# Sequence changes in a three-helix minibinder against a bacterial 2'-5' RNA ligase

The target is the 2'-5' RNA ligase from Lacrimispora, and the site considered here sets a mixed chemical problem. Greasy side chains lie beside an acidic residue, a basic residue and exposed backbone, so a binder must bury hydrophobic surface without leaving charges or polar groups unsatisfied. All structures and outcomes below come from computation; none was measured.

Target sequence: MDTRTIMIFPEFHNMDVIHFYRDQYDPLSAFVRPHITLVFPFQSNMSNDRLDKHIKDKLMNIKSFELILHGVSKHPDELGNYLFLDIIEGKEHIHEIHEKLYSDQLEEYKKGCPYTPHLTLGNLDSIDKLDKAYLDVSICDETFRTVINTISVEMIGPQGESLIISEHKLSE

Starting binder sequence: MEFSGYVLKSPEGYRSFIVQAGNKKAEYENAPESEKPALEEEIRAFARKMLEPESAEAFLEELFGLN

A model of the two together, with the target as the first chain:
Amino acid sequence: MDTRTIMIFPEFHNMDVIHFYRDQYDPLSAFVRPHITLVFPFQSNMSNDRLDKHIKDKLMNIKSFELILHGVSKHPDELGNYLFLDIIEGKEHIHEIHEKLYSDQLEEYKKGCPYTPHLTLGNLDSIDKLDKAYLDVSICDETFRTVINTISVEMIGPQGESLIISEHKLSE
Amino acid sequence: MEFSGYVLKSPEGYRSFIVQAGNKKAEYENAPESEKPALEEEIRAFARKMLEPESAEAFLEELFGLN
Repeated sequence: MDTRTIMIFPEFHNMDVIHFYRDQYDPLSAFVRPHITLVFPFQSNMSNDRLDKHIKDKLMNIKSFELILHGVSKHPDELGNYLFLDIIEGKEHIHEIHEKLYSDQLEEYKKGCPYTPHLTLGNLDSIDKLDKAYLDVSICDETFRTVINTISVEMIGPQGESLIISEHKLSE
Repeated sequence: MEFSGYVLKSPEGYRSFIVQAGNKKAEYENAPESEKPALEEEIRAFARKMLEPESAEAFLEELFGLN
């Protein structure tokens, strides 16, 4: 039984800035690239071919879109003290893709919680450390712009490794 | 120790739990005995934060032994 996710792996010309902060503040930085999760980890015996057919069907009419990130926000919750890089353009497209992917074949894996698309820069182990990381990153005045044209399927390894097993192109 | 069999409070935390659990277990096992009580306290808080209550107790029993 495999554990898979469906993600956007955005690429920016100034990606080294994101890597610099993730290396300091995100325990997952060595395990997975910067990403926006569309479908959260699910365990299933579904074949890769069936999953790919589902994704292709749901994304058939979804066009490439602009993604713009700027600024950071603190998001403490029960799972962690997260530092997010804010999405200022592209949220509506991402939300639409998320909803479409969780229909039909994947509906049984959808949780009832609200979905807020995000790119994580850090997960700190206390509010005090989160506040300090927030101030540190807030000095940065970078804007991250790209066009999203690819949706990726990831398999998560037993130590949390990231393996991309398929990619799906969006329409122009 | 296999970390993939425990029930998380949220599927969003799956990779984070596996990675952090592995790191915390290794840190605990390699620590001087004088440091282990504080590390145990930290691991107990971590497990109860990330896992559903029954899974958290099962994880802690496997790591620190039955009581």

The starting design, a 67-residue minibinder, meets the target mainly through its first helix. Binder R15 reaches L28, V32, I156 and G160 of the target, forms a salt bridge with E154 and hydrogen-bonds to the backbone of G160. Around it, Y14 contacts T3, P41 and I156 and hydrogen-bonds to T3, V19 meets L28 and F31, I18 meets Q159, E12 meets F40, and P11 meets K111. At the edge, S10 in a loop and K49 and M50 in helix 2 contact L79. This design is the first incumbent.

## 1. E12K/R15E

For binding to the target, E12K/R15E is predicted to be severely harmful, and the incumbent stays. E12 lies against F40, while R15 pairs with E154. The double variant has no reliable modelled placement, so its new contacts are unknown. A likely reason is that E15 would set a negative charge near E154, though the two replacements are not separated.

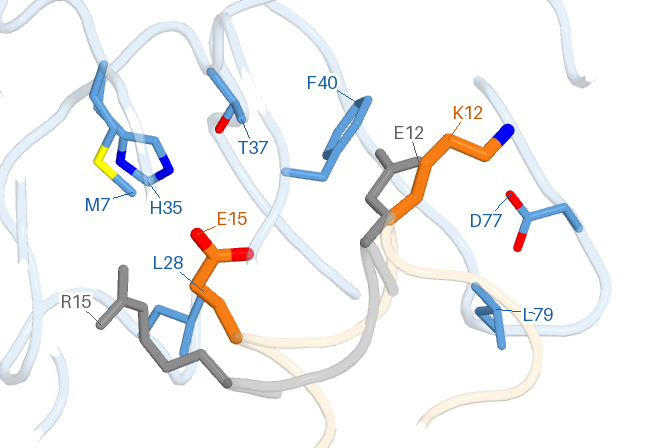
Close-up of E12K/R15E, with the old side chains in gray, the new ones in orange and target residues including L28, F40, D77 and L79 in blue. Throughout, dashed lines are the polar contacts of just the one model drawn; the text follows the consensus of the predictions, so the two can differ.

## 2. R15N/S16T

R15N/S16T, compared with the incumbent, is predicted to reduce affinity for the target greatly; the starting design remains in place. N15 is shorter than arginine and uncharged, so it probably cannot replace the salt bridge to E154. S16 made only marginal contact with L28 and N123, which offers little to lose. The model does not settle on a bound arrangement.

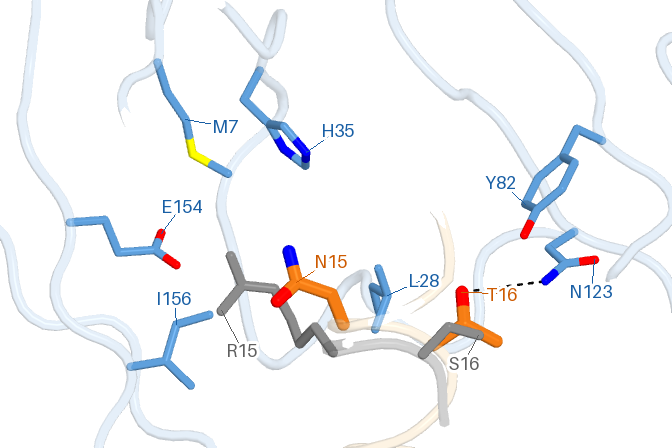
Close-up of R15N/S16T with target residues L28, N123, E154 and I156.

## 3. Y14K/R15E

The Y14K/R15E variant, set against the incumbent, is predicted to be a far weaker binder of the target and is not carried forward. Y14 combines an aromatic surface against P41 and I156 with a hydrogen bond to T3. Lysine has no ring, and E15 reverses the charge facing E154. Either change could plausibly hurt; without a trustworthy pose, their shares cannot be assigned.

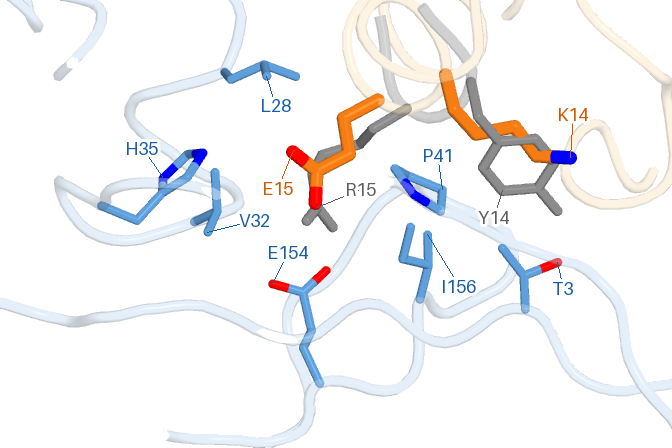
Close-up of Y14K/R15E with target residues T3, P41, E154 and I156.

## 4. I18A/V19R

Entry — I18A/V19R, binder against the target: a large predicted regression from the incumbent, which is retained. I18 covers Q159, and V19 sits against L28 and F31. Alanine offers less surface, and arginine brings a charge to a hydrophobic patch, which is a reasonable explanation for the loss. No dependable interface is modelled for the pair.

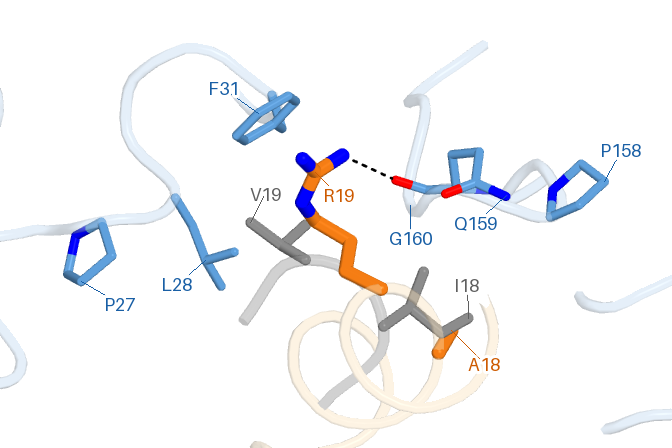
Close-up of I18A/V19R with target residues L28, F31, Q159 and G160.

## 5. P11E/R15E

Per the model, P11E/R15E probably impairs recognition of the target severely, leaving the incumbent unchanged. P11 touches K111, where a glutamate could in principle find an opposite charge. At position 15, however, the same residue type would face E154. That second change may outweigh any gain at the first, but the predicted placement is too uncertain to show it.

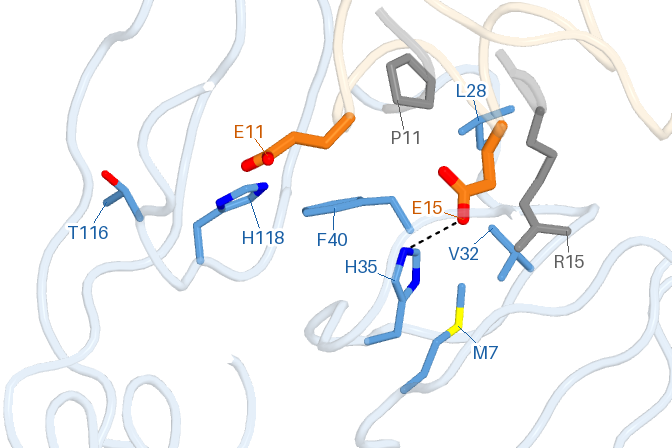
Close-up of P11E/R15E with target residues L28, V32 and F40.

## 6. E12R/V19F

For binding to the target, E12R/V19F is predicted to be inconsequential, and the incumbent is kept. R12 still contacts F40, adds L79 and forms a salt bridge with D77. F19 keeps L28 and F31 and adds P27. Binder S4 also gains P158, and K49 gains a hydrogen bond to the backbone of E78. These contacts do not explain why the predicted affinity fails to rise, but they suggest that both positions tolerate a larger side chain.

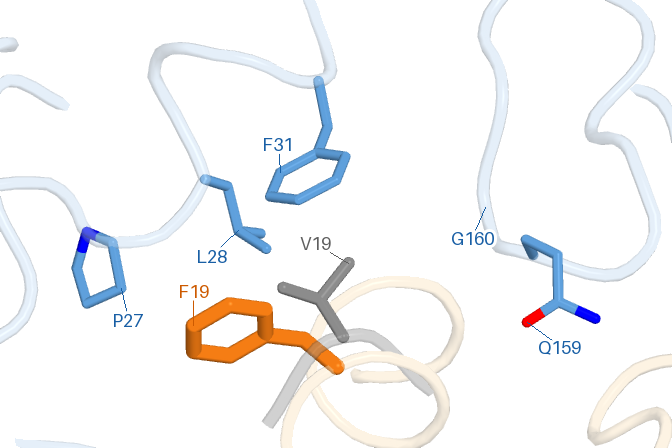
Close-up of V19F with target residues P27, L28, F31 and Q159.

## 7. I18Q/K49R

I18Q/K49R, compared with the incumbent, is predicted to reduce affinity for the target, and neither replacement is carried forward. Q18 loses the contact with Q159 and only grazes P158 and G160. R49 keeps E78 but gives up L79. The plain loss fits this reduced contact, perhaps including the exchange of a hydrophobic side chain for a polar one at 18.

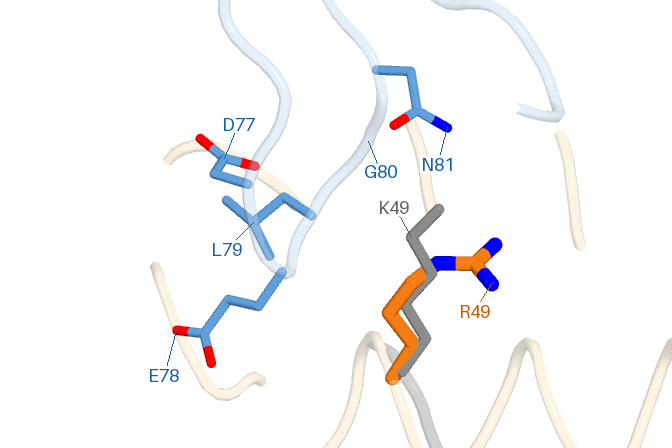
Close-up of K49R with target residues D77, E78, L79 and G80.

## 8. P11A/V19E

The P11A/V19E variant, set against the incumbent, is predicted to be a far weaker binder of the target; the starting design still stands. P11 rests on K111, and V19 on L28 and F31. Glutamate places a charge against those hydrophobic residues, a plausible source of the damage. A11 is also smaller than proline, and the pair leaves no well-defined modelled interface from which to divide the blame.

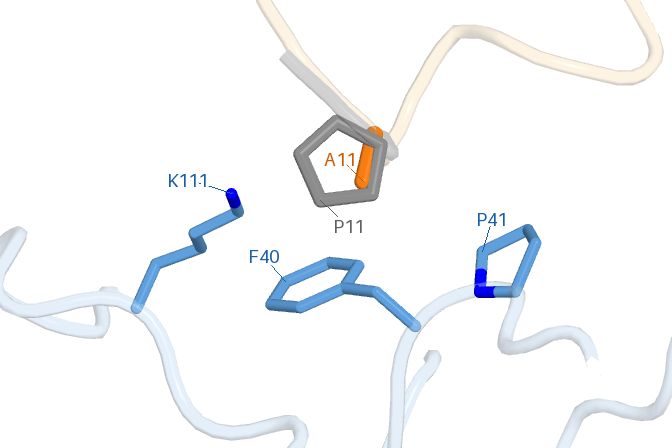
Close-up of P11A, laid onto the earlier design's pose, with target residues F40, P41 and K111.

## 9. R15V/K49A

Entry — R15V/K49A, binder against the target: a large predicted regression from the incumbent, which stays. Valine could retain some hydrophobic character near L28, V32 and I156, but it has no charge for E154 and no polar group for the G160 backbone. That loss probably matters. K49A also shortens a side chain that touches E78 and L79, so the result is shared, and the bound pose is unresolved.

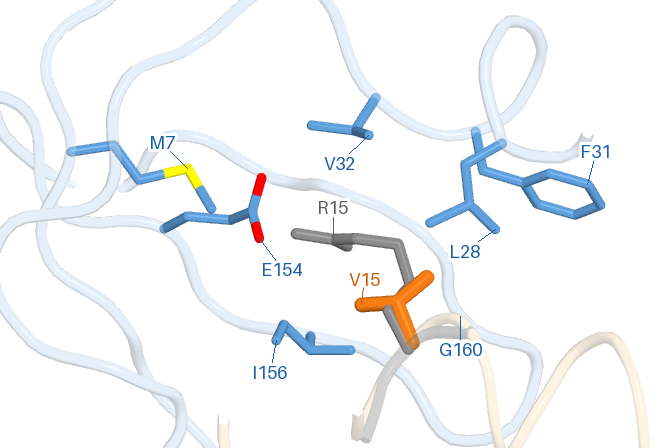
Close-up of R15V with target residues L28, V32, E154, I156 and G160.

## 10. Y14M/S16W

Per the model, Y14M/S16W probably enhances recognition of the target, and both replacements enter the incumbent. M14 gives up T3 and I156, including the hydrogen bond to T3, but keeps P41 and gains Q43. W16 turns a marginal contact into a firm one with P27 and L28. The large aromatic surface at 16 may compensate for what is lost at 14, although the pair was only modelled together.

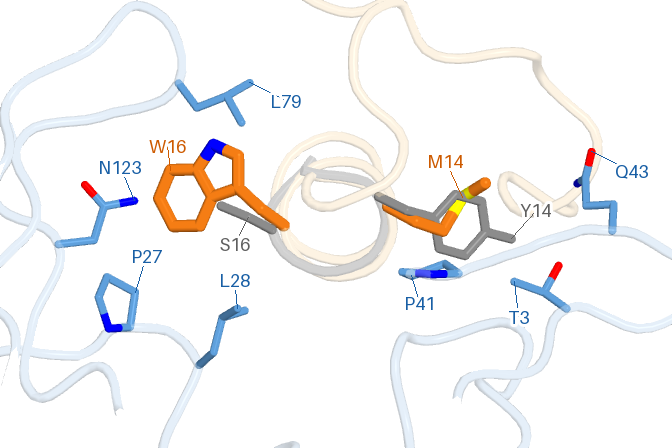
Close-up of Y14M/S16W with target residues T3, P27, L28, P41 and Q43.

## 11. I18S/V19L

For binding to the target, I18S/V19L is predicted to be severely harmful, so the incumbent with M14 and W16 remains. S18 is smaller and more polar than the isoleucine that covers Q159, which may weaken this edge. L19 stays hydrophobic, so charge cannot explain the result. With no confident arrangement, the contacts leave the size of the loss unexplained.

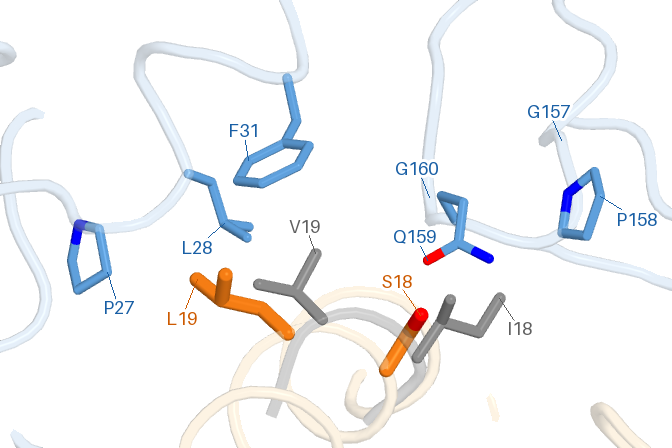
Close-up of I18S/V19L with target residues L28, F31, P158 and Q159.

## 12. M14Y/E61R/L63Q

M14Y/E61R/L63Q, compared with the incumbent, is predicted to enhance affinity for the target, and all three replacements are carried forward. Y14 restores the hydrogen bond to T3 and the contacts with T3, P41 and I156, while giving up Q43. Binder K49 also gains L79. Positions 61 and 63, in helix 3, have no steady target contact before or after. The tyrosine's combined aromatic and polar character is the likeliest visible reason, but helix 3 cannot be excluded.

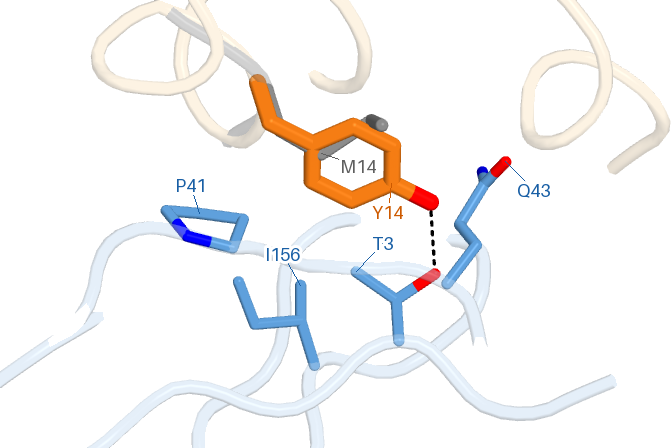
Close-up of M14Y with target residues T3, P41, Q43 and I156.

## 13. M1V/Y14T/V19L

The M1V/Y14T/V19L variant, set against the incumbent, is predicted to be a weaker binder of the target and is set aside. T14 retains only P41, and L19 retains F31 but loses L28. V1, like M1, barely meets P158. The backbones of G5 and Y6 gain hydrogen bonds to Q43, while that of S4 loses one. The smaller side chain at 14 probably contributes to the decline.

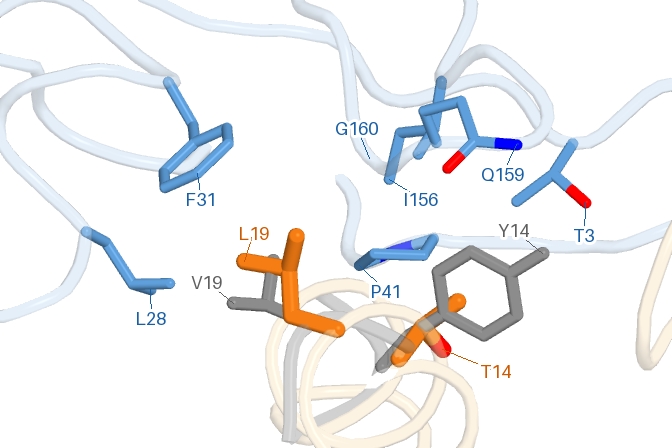
Close-up of Y14T/V19L with target residues T3, L28, F31, P41 and I156.

## 14. Y14L/R15E

Entry — Y14L/R15E, binder against the target: a large predicted regression from the incumbent, which is unchanged. Leucine is hydrophobic but lacks the hydroxyl group that tyrosine offers T3. E15 again puts like charge near E154, where R15 had an opposite one. The charge reversal is a plausible main cause, but the model gives no firm pose to confirm it.

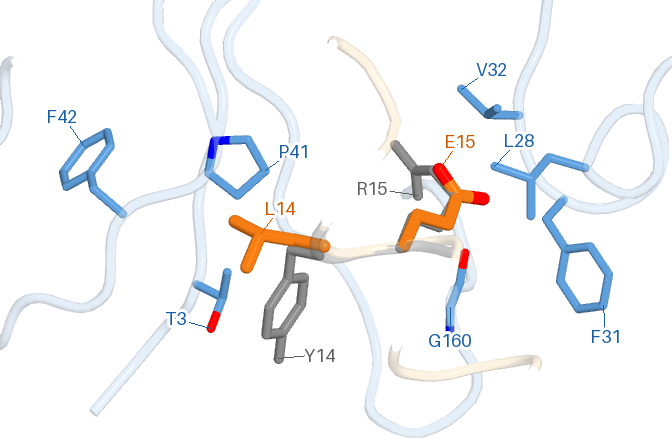
Close-up of Y14L/R15E, laid onto the earlier design's pose, with target residues T3, L28, V32, P41 and G160.

## 15. R15E/E40R

Per the model, R15E/E40R probably impairs recognition of the target severely, and the incumbent holds. E40, in helix 2, had no steady target contact, so the direct losses visible here belong to R15: its hydrophobic neighbours, its salt bridge with E154 and its hydrogen bonds to the backbone of G160 and E161. This points toward the charge reversal at 15, though an indirect effect of E40R remains possible.

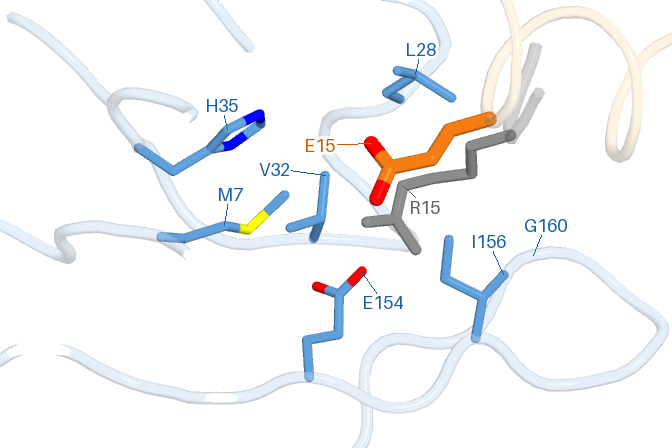
Close-up of R15E with target residues L28, V32, E154, I156 and G160.

## 16. S10T/E12Y/K49D

For binding to the target, S10T/E12Y/K49D is predicted to be harmful, and none of the three is kept. T10 still touches L79, and Y12 still touches F40. D49, by contrast, loses lysine's contact with L79 and finds no steady replacement. Its shorter side chain may account for part of the loss, but the triple change does not isolate it.

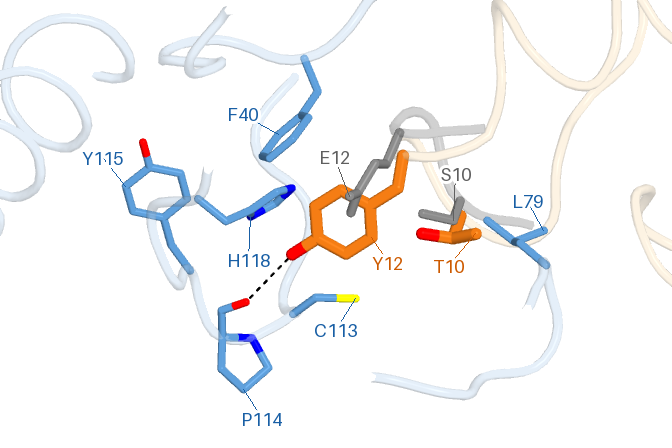
Close-up of S10T/E12Y with target residues F40, L79, P114 and Y115.

## 17. F3Y/P11V

F3Y/P11V, compared with the incumbent, is predicted to enhance affinity for the target, and both replacements are adopted. F3 had no steady contact; Y3 hydrogen-bonds to the backbone of P158. V11 keeps K111 and adds F40. M1 gains P41, F42 and Q43, while the S4 backbone loses its hydrogen bond to Q43. Added polar contact at 3 and hydrophobic contact at 11 both fit the gain, with shares unknown.

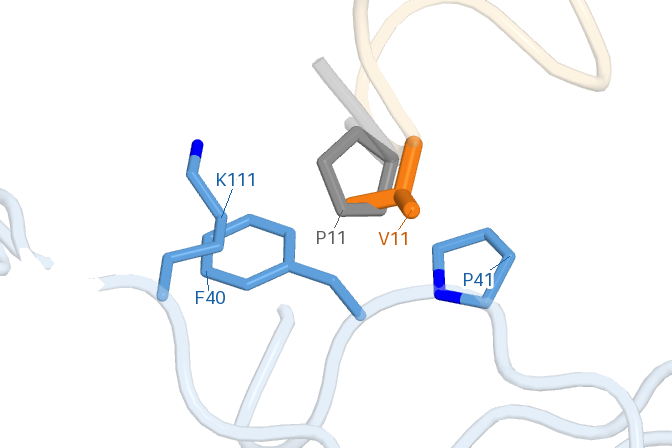
Close-up of P11V with target residues F40, P41 and K111.

## The final design

The last incumbent is the best design overall, and is predicted to bind far better than the start. It carries F3Y, P11V, S16W, E61R and L63Q.

Final binder sequence: MEYSGYVLKSVEGYRWFIVQAGNKKAEYENAPESEKPALEEEIRAFARKMLEPESAEAFLREQFGLN

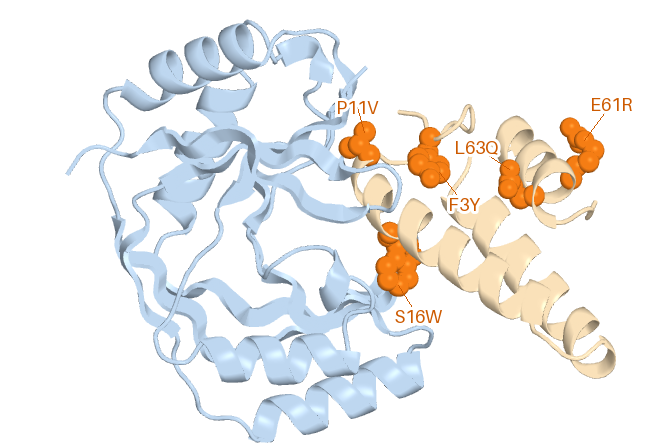
The whole final complex, with the target in pale blue, the binder in pale orange and the side chains that differ from the start as orange spheres.

## What this target wants from a binder

The predictions favor a first helix that carries most of the interface. At 15, they favor arginine, which joins hydrophobic contact to a salt bridge with E154 and a hydrogen bond to the G160 backbone. Glutamate, asparagine and valine there all accompanied large losses, always alongside another replacement.

At 14, tyrosine is favored for T3, P41 and I156; methionine was tolerated alongside S16W. At 16, a broad aromatic such as tryptophan suits P27 and L28. At 19, valine suits L28 and F31, and phenylalanine appears acceptable. Charged residues there are best avoided, while leucine appeared only in losing combinations. At 18, isoleucine is favored over alanine, serine or glutamine, again with partners clouding the comparison.

Around the edge, valine at 11 can meet F40 and K111, and tyrosine at 3 can reach the P158 backbone. Position 12 accepts glutamate or arginine; in the final model, E12 pairs with K111. Lysine at 49 is favored for L79, since arginine, alanine and aspartate all came with losses. The contributions of R61 and Q63 remain unresolved.